# A nanobody against an Actinokineospora recombinase family protein

The target, a recombinase family protein from Actinokineospora (possibly a single domain of it): MATPVVYGYIRTATEDPAGVLEYRAAIEVLCAREGWELGAVFQDVGSPLDAEGRPGFRGLLDAAAMPRTTAVVLVDSTHLSPRPAMQAELAARICRTGAAVTVVHGAVPEPDHRHETHGGPGVQ

The starting binder, a nanobody (VHH): QVQLVESGGGLVQAEGSLRLSCLVSGDVFDFAFLGWYRQAPGKQREFVARISSVGRTDYADSVRGRFTISKDNSKKTLYLQMGSLQPEDTAVYYCRLLYFGSYWGQGTQVTVSS

Co-folded model of the target and the binder:
């Protein structure tokens, strides 16, 4: 079985070292459950909503564009932006690299035959 | 609102072929990472094939060269063309869509008789 390589992304509006540790742990748990290899976690800590020069996000996009990258993992879509329209725009940028966008809080307890509306195109 | 409906499964003799389809509802198809998985009795669900939103494909070693994954964005349909089928390919086949959440179809049974 080929092991997918994935990358995490964390954004916080203010410095929150304890929160970042919790977010990293949540991403790691999802990756272990899915059998995904977590290559790195990119961060933009203390990044205000309107900051457009997100070095962590730029690094994420570069990693996502590599041929072996399967997915980007977020704790939830607010790590892209608190604004749904911007969430959709940033998710589209990730998707254009070929990587999937997935979230920890969008994961369901069992991978069975479930038809959910959660996680639609950049909306809730 | 995202629903996945598999079809095309059935009974086939060894060395035969089948084409599975997965129709996806909702407007996420073009952005989604799509794949096929299978689960044989008494075994864990295993990866078969995947296709990225930009068309990059990858296969499990056990099916490489025999199976082809493809998609038609206009029809919102994911396909798995299965050739040179063997009894060990017998399983329930599931399509999977990954876009924020993980979505699975109900599965379609493929049975390969000797």
């Amino acid at each position: 079985m080929a092991t997918p390589v994935v990358y995490g992304y964390i954004r916080t509006a203010t410095e929150d070292p304890a929160g970042v540790l919790e977010y990293r742990a949540a991403i790691e748990v999802l990756c272990a459950r899915e059998g995904w290899e977590l290559g790195a976690v990119f961060q933009d800590v203390g990044s205000p909503l309107d900051a457009e020069g997100r070095p962590g996000f730029r690094g994420l996009l570069d990693a996502a564009a590599m041929p072996r990258t399967t997915a980007v993992v977020l704790v939830d879509s607010t790590h892209l932006s608190p604004r749904p329209a911007m969430q959709a725009e940033l998710a589209a940028r990730i998707c254009r690299t070929g990587a999937a966008v997935t979230v920890v809080h969008g994961a369901v307890p069992e991978p069975d035959h479930r038809h959910e509306t959660h996680g639609g195109p950049g909306v809730q | 609102q995202v629903q996945l409906v598999e079809s095309g499964g059935g009974l086939v003799q060894a060395e035969g072929s089948l084409r599975l389809s997965c129709l996806v509802s909702g407007d996420v198809f073009d952005f989604a990472f799509l794949g096929w998985y299978r689960q044989a009795p008494g075994k864990q669900r295993e990866f078969v094939a995947r296709i990225s939103s930009v068309g990059r494909t990858d296969y499990a070693d056990s099916v490489r060269g025999r199976f082809t994954i493809s998609k038609d964005n206009s029809k919102k349909t994911l396909y798995l063309q299965m050739g040179s089928l063997q009894p060990e390919d017998t399983a329930v086949y599931y399509c999977r869509l990954l876009y924020f959440g993980s979505y699975w179809g109900q599965g379609t049974q493929v049975t390969v008789s000797s």

The site combined a target strand, Ala100 to Val103, with helical residues including Ser77, Leu80, Ala91 and Cys95, and a loop at Gly98. All three binder CDRs reached it. Numbering is sequential along each chain, without an antibody scheme.

No binder here was made or assayed; all structures and outcomes were computed. Each variant was built from the best design so far, called the reference, and compared with it.

## 1. S53I

With S53I, the predicted result was a large loss of binding. Ser53 in CDR2 had hydrogen-bonded to the backbone of target Cys95, and the variant had no reliable pose. Isoleucine lacks a hydroxyl and adds branched bulk, so it probably could not make the same close polar approach.

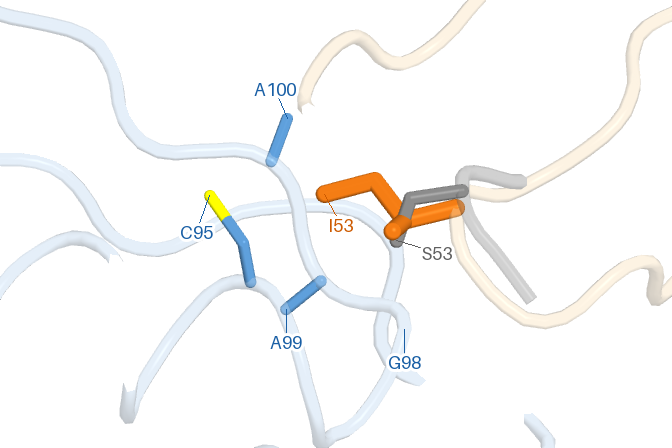
S53I overlaid on the reference pose near target Cys95 and Gly98, with the old side chain gray, the new one orange and target residues blue. In every panel, a dashed line is a polar contact in that particular model; the discussion ignores those that don't recur across predictions.

## 2. Y99W

Y99W strongly destabilized the modelled complex. Tyr99 in CDR3 had rested against target Cys95, whereas the tryptophan variant could not be placed with confidence. Aromatic character alone was apparently insufficient, and the larger indole may have fitted poorly beside the helix.

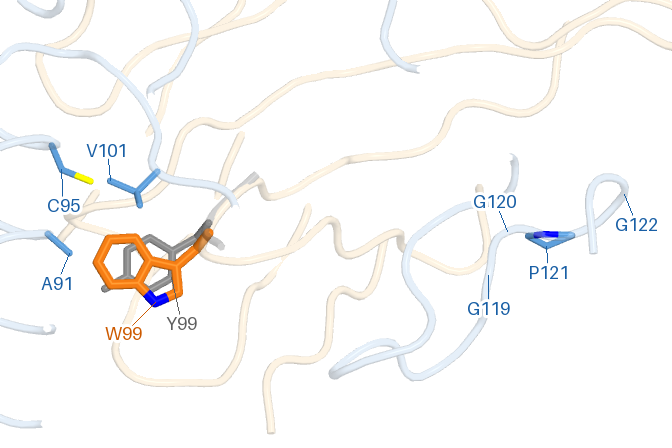
Y99W with target Ala91, Cys95 and Val101.

## 3. L98Y

The L98Y change seemed to hurt predicted binding badly. Leu98 in CDR3 had packed against target Trp36, Ala100 and Thr102, and no dependable pose emerged with tyrosine. A long, rigid ring with a polar tip was probably a poor substitute for a compact aliphatic group.

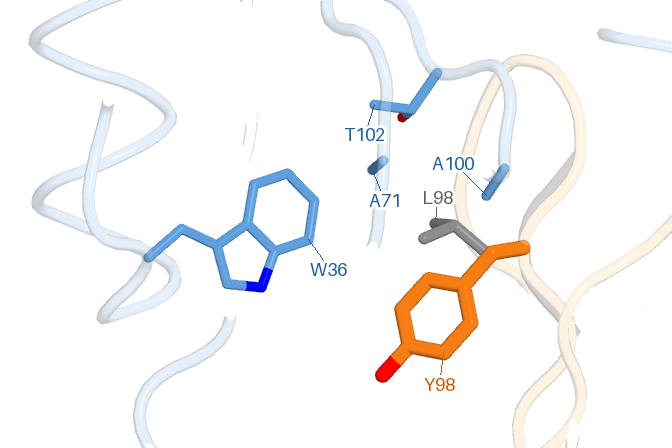
L98Y overlaid on the reference pose near target Trp36, Ala100 and Thr102.

## 4. S52K/Y103N

In predicted binding, S52K/Y103N was a long step backward. Ser52 in CDR2 had lain against target Gly98, while Tyr103 in CDR3 had no persistent target contact. The variant's placement was uncertain. Lysine may have been too long for the space beside the target loop, but the substitutions could not be judged separately.

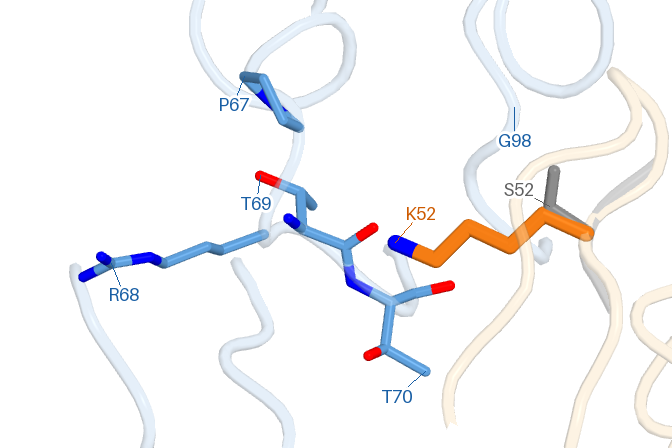
S52K overlaid on the reference pose near target Pro67, Thr70 and Gly98.

## 5. L98Q

Given L98Q, computed binding dropped sharply. No credible arrangement replaced the packing of binder Leu98 on target Trp36, Ala100 and Thr102. Glutamine is close to leucine in size but polar, so this result and L98Y together suggested a need for both a nonpolar surface and a suitable shape.

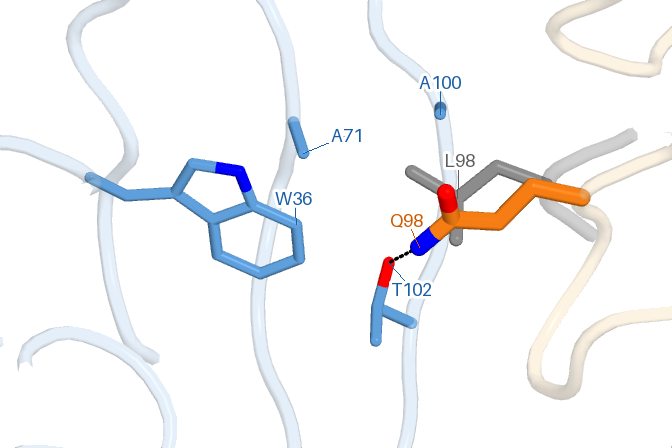
L98Q with target Trp36, Ala100 and Thr102.

## 6. S52A/G101D

Carrying S52A/G101D, the binder was predicted to interact more weakly than the reference. Binder Ser52 had touched target Gly98, Gly101 in CDR3 had no steady partner, and the variant's pose was unresolved. The pair removed a hydroxyl and introduced a negative charge, and either could have been responsible.

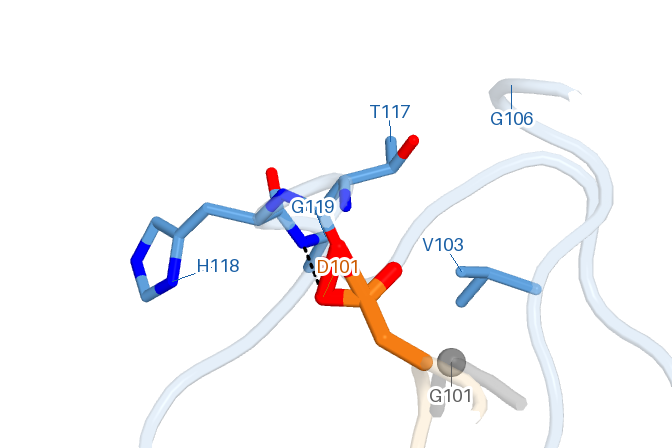
G101D with target Val103 and Gly106.

## 7. R96V/F100Y

Adopting R96V/F100Y brought a large predicted loss of binding. In CDR3, Arg96 had formed a salt bridge with target Glu34. Binder Phe100 had nestled among target Ser77, Leu80, Ala91, Val101 and Val103, pairing its backbone with those valines. The variant had no trustworthy pose. An added hydroxyl may have been costly in this largely nonpolar pocket, although F100Y was not examined alone.

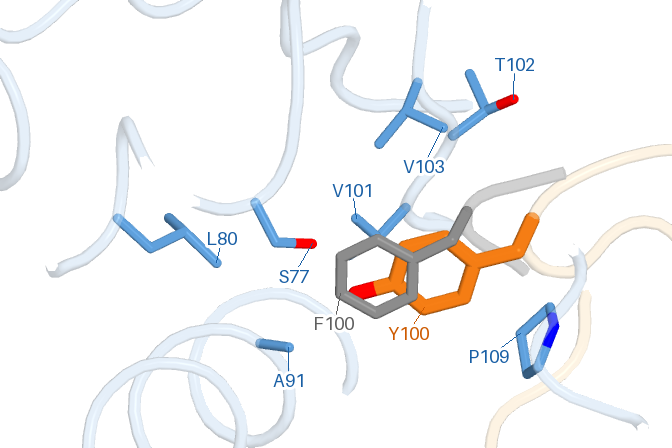
F100Y with target Ser77, Leu80, Ala91, Val101 and Val103.

## 8. F33I/R50A

F33I/R50A greatly destabilized the computed complex. Phe33 in CDR1 had covered target Thr70 and Ala100, and Arg50 in CDR2 had leaned on target Pro4. Both side chains became smaller, and no convincing pose remained. Lost reach was a possible cause, but neither position could be singled out.

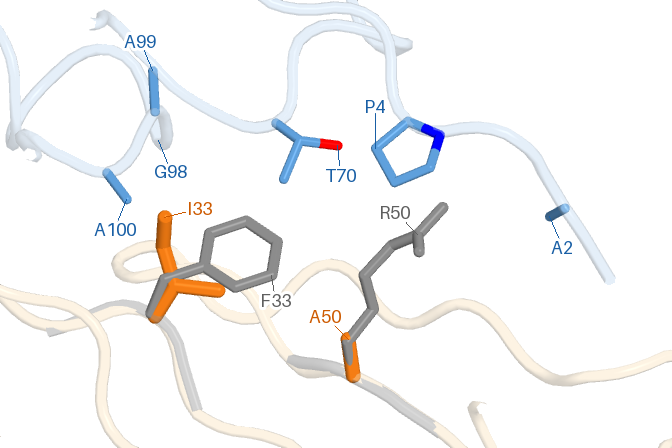
F33I/R50A overlaid on the reference pose near target Pro4, Thr70 and Ala100.

## 9. Y99E

The Y99E change appeared very harmful to predicted binding. Binder Tyr99 had packed on target Cys95, and the glutamate variant found no well-defined position. A carboxylate is expensive to strip of water, and this nonpolar patch probably offered little compensation.

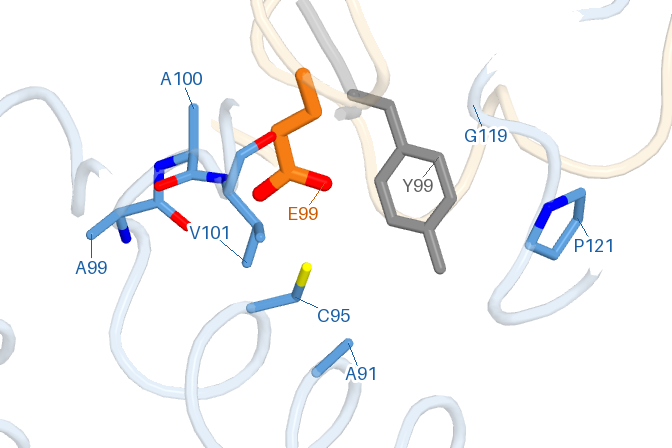
Y99E overlaid on the reference pose near target Ala91, Cys95 and Val101.

## 10. G101N

In terms of predicted binding, G101N was an improvement on the reference. Binder Gly101 had made no lasting contact, and Asn101 only grazed target Val103 and Gly106, too lightly to explain the gain. The neutral amide was tolerated where aspartate, alongside S52A, had accompanied a loss. G101N was carried forward.

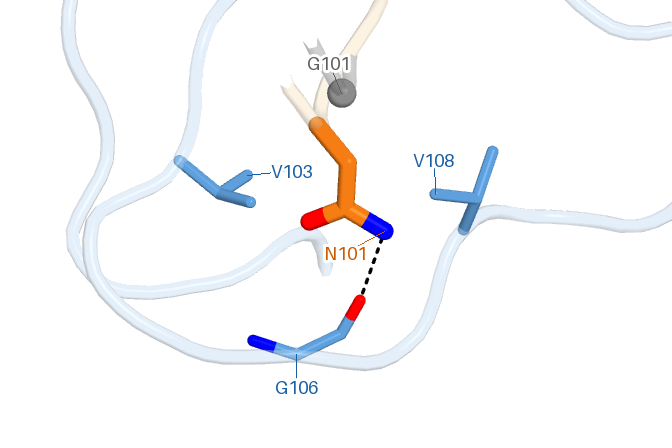
G101N with target Val103, Gly106 and Val108.

## 11. F31L/R96N

With F31L/R96N, modelled binding rose. Phe31 in CDR1 had only brushed target Cys95 in the reference, whereas Leu31 packed on both Ala92 and Cys95, perhaps because its shape better suited the helix surface. Binder Asn96 gave up the salt bridge to target Glu34 and found no steady replacement.

The pose also shifted. Binder Tyr99 gained target Ala91 and binder Phe100 gained target Leu74, while binder Leu98 left target Trp36. The salt bridge was thus dispensable in this setting, though neither substitution could claim the gain alone. Both entered the reference.

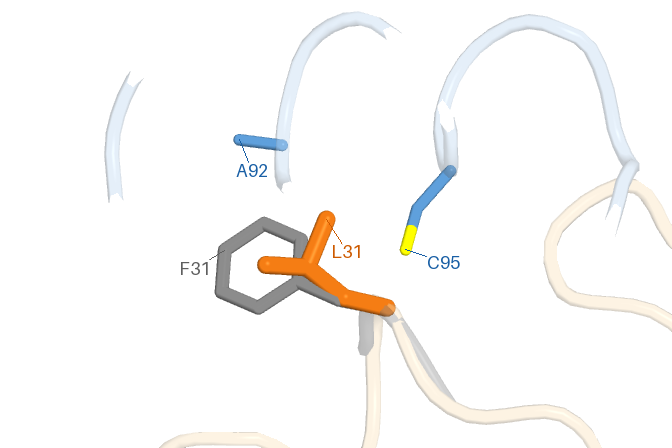
F31L with target Ala92 and Cys95, the earlier binder overlaid on the variant's pose.

## 12. F33N/Y99P

Carrying F33N/Y99P, the binder formed a far weaker predicted interaction. In the reference, binder Phe33 had contacted target Ala100, and binder Tyr99 had lain on target Ala91 and Cys95. The variant could not be reliably positioned. Proline removed the aromatic ring and may have distorted the backbone next to binder Phe100, but the shorter Asn33 could also have contributed.

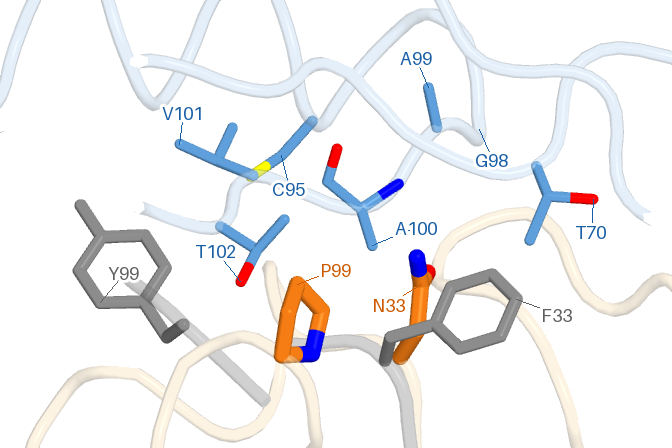
F33N/Y99P overlaid on the reference pose near target Cys95, Ala100 and Val101.

## 13. F33Q/S52N

Taking on F33Q/S52N resulted in a predicted improvement in binding. Binder Gln33 kept the packing on target Ala100, so an aromatic ring was not essential there. Binder Asn52 still lay against target Gly98, as serine had, and added a hydrogen bond to its backbone. A short amide suits an exposed main chain, making this bond a plausible source of the gain. The pose shifted too, however, and neither substitution was isolated. Both were retained.

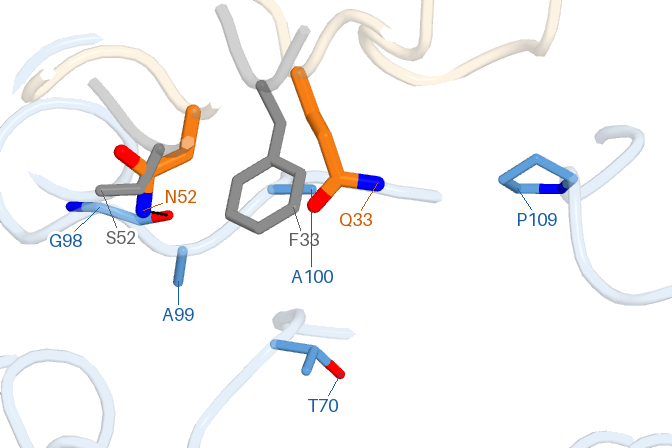
F33Q/S52N with target Thr70, Gly98 and Ala100.

## 14. L98K/Y99L

L98K/Y99L severely destabilized the predicted complex. Binder Leu98 had sat on target Ala100 and Thr102, and binder Tyr99 on target Ala91 and Cys95. No secure pose was found once one became charged and the other lost its ring. The effects were inseparable, but agreed with the earlier sensitivity of both positions.

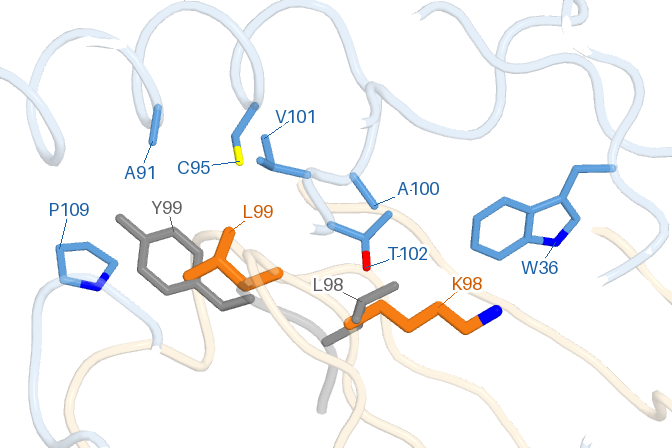
L98K/Y99L with target Ala91, Cys95, Ala100 and Thr102.

## 15. V54I

The V54I change seemed to do essentially nothing to predicted binding. Val54 in CDR2 had touched target Gly98, and Ile54 reached Thr97 as well, with a shift in pose. The extra carbon was accommodated, but the wider contact brought no evident benefit. The reference kept valine.

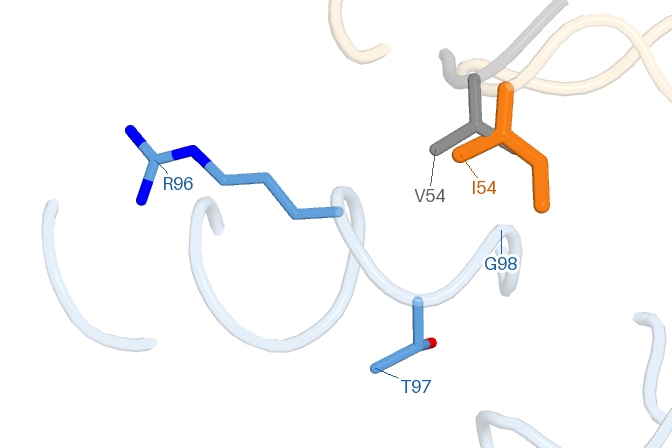
V54I with target Arg96, Thr97 and Gly98.

## 16. R50W/S53F

For computed binding, R50W/S53F was a major step backward. Binder Arg50 no longer had a steady target contact in the reference, while binder Ser53 still hydrogen-bonded to the backbone of target Cys95. The variant's pose was indeterminate. As with S53I, a bulky nonpolar group replaced the hydroxyl, a likely cause, although tryptophan may have added to the loss.

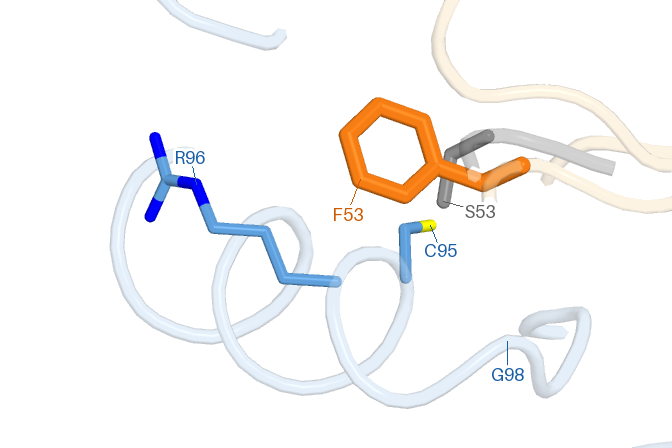
S53F with target Cys95, Arg96 and Gly98.

## The resulting design

The best design overall was variant 13, carrying F31L/F33Q/S52N/R96N/G101N. Its predicted binding was far better than that of the starting nanobody, although the modelled interface was only moderately confident.

Its sequence: QVQLVESGGGLVQAEGSLRLSCLVSGDVFDLAQLGWYRQAPGKQREFVARINSVGRTDYADSVRGRFTISKDNSKKTLYLQMGSLQPEDTAVYYCNLLYFNSYWGQGTQVTVSS

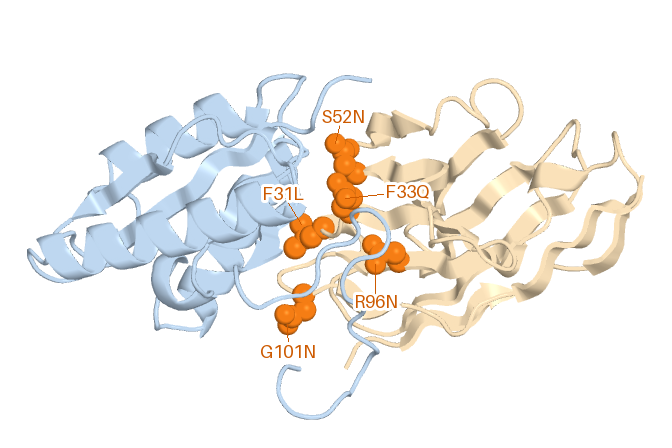
The whole final complex, with the target pale blue, the binder pale orange and side chains that differ from the start as orange spheres.

## What the target wants from a binder

The predictions favored a largely nonpolar CDR3 core. Binder Phe100 sat among target Leu74, Ser77, Leu80, Ala91, Val101 and Val103, and made backbone hydrogen bonds along the Val101 to Val103 strand. Beside it, binder position 98 favored compact, aliphatic leucine over target Ala100 and Thr102, and position 99 favored tyrosine against target Ala91 and Cys95.

In CDR2, the models favored small polar side chains facing the target backbone: Ser53 at target Cys95 and Asn52 at target Gly98. Valine and isoleucine served about equally at binder position 54. In CDR1, Leu31 covered target Ala92 and Cys95 and Gln33 met target Ala100, although these, like Asn52, arrived in paired substitutions. Framework Tyr37 and Trp104 packed on target Pro109. Asparagine was preferred to glycine at binder position 101 for no clear structural reason, and the salt bridge from position 96 could be spared.

The predictions argued against bulky nonpolar groups at binder position 53, polar or aromatic replacements for Leu98, and a charge or larger ring at position 99. Substitutions at Phe100 also warranted caution, although that evidence came from a single double variant.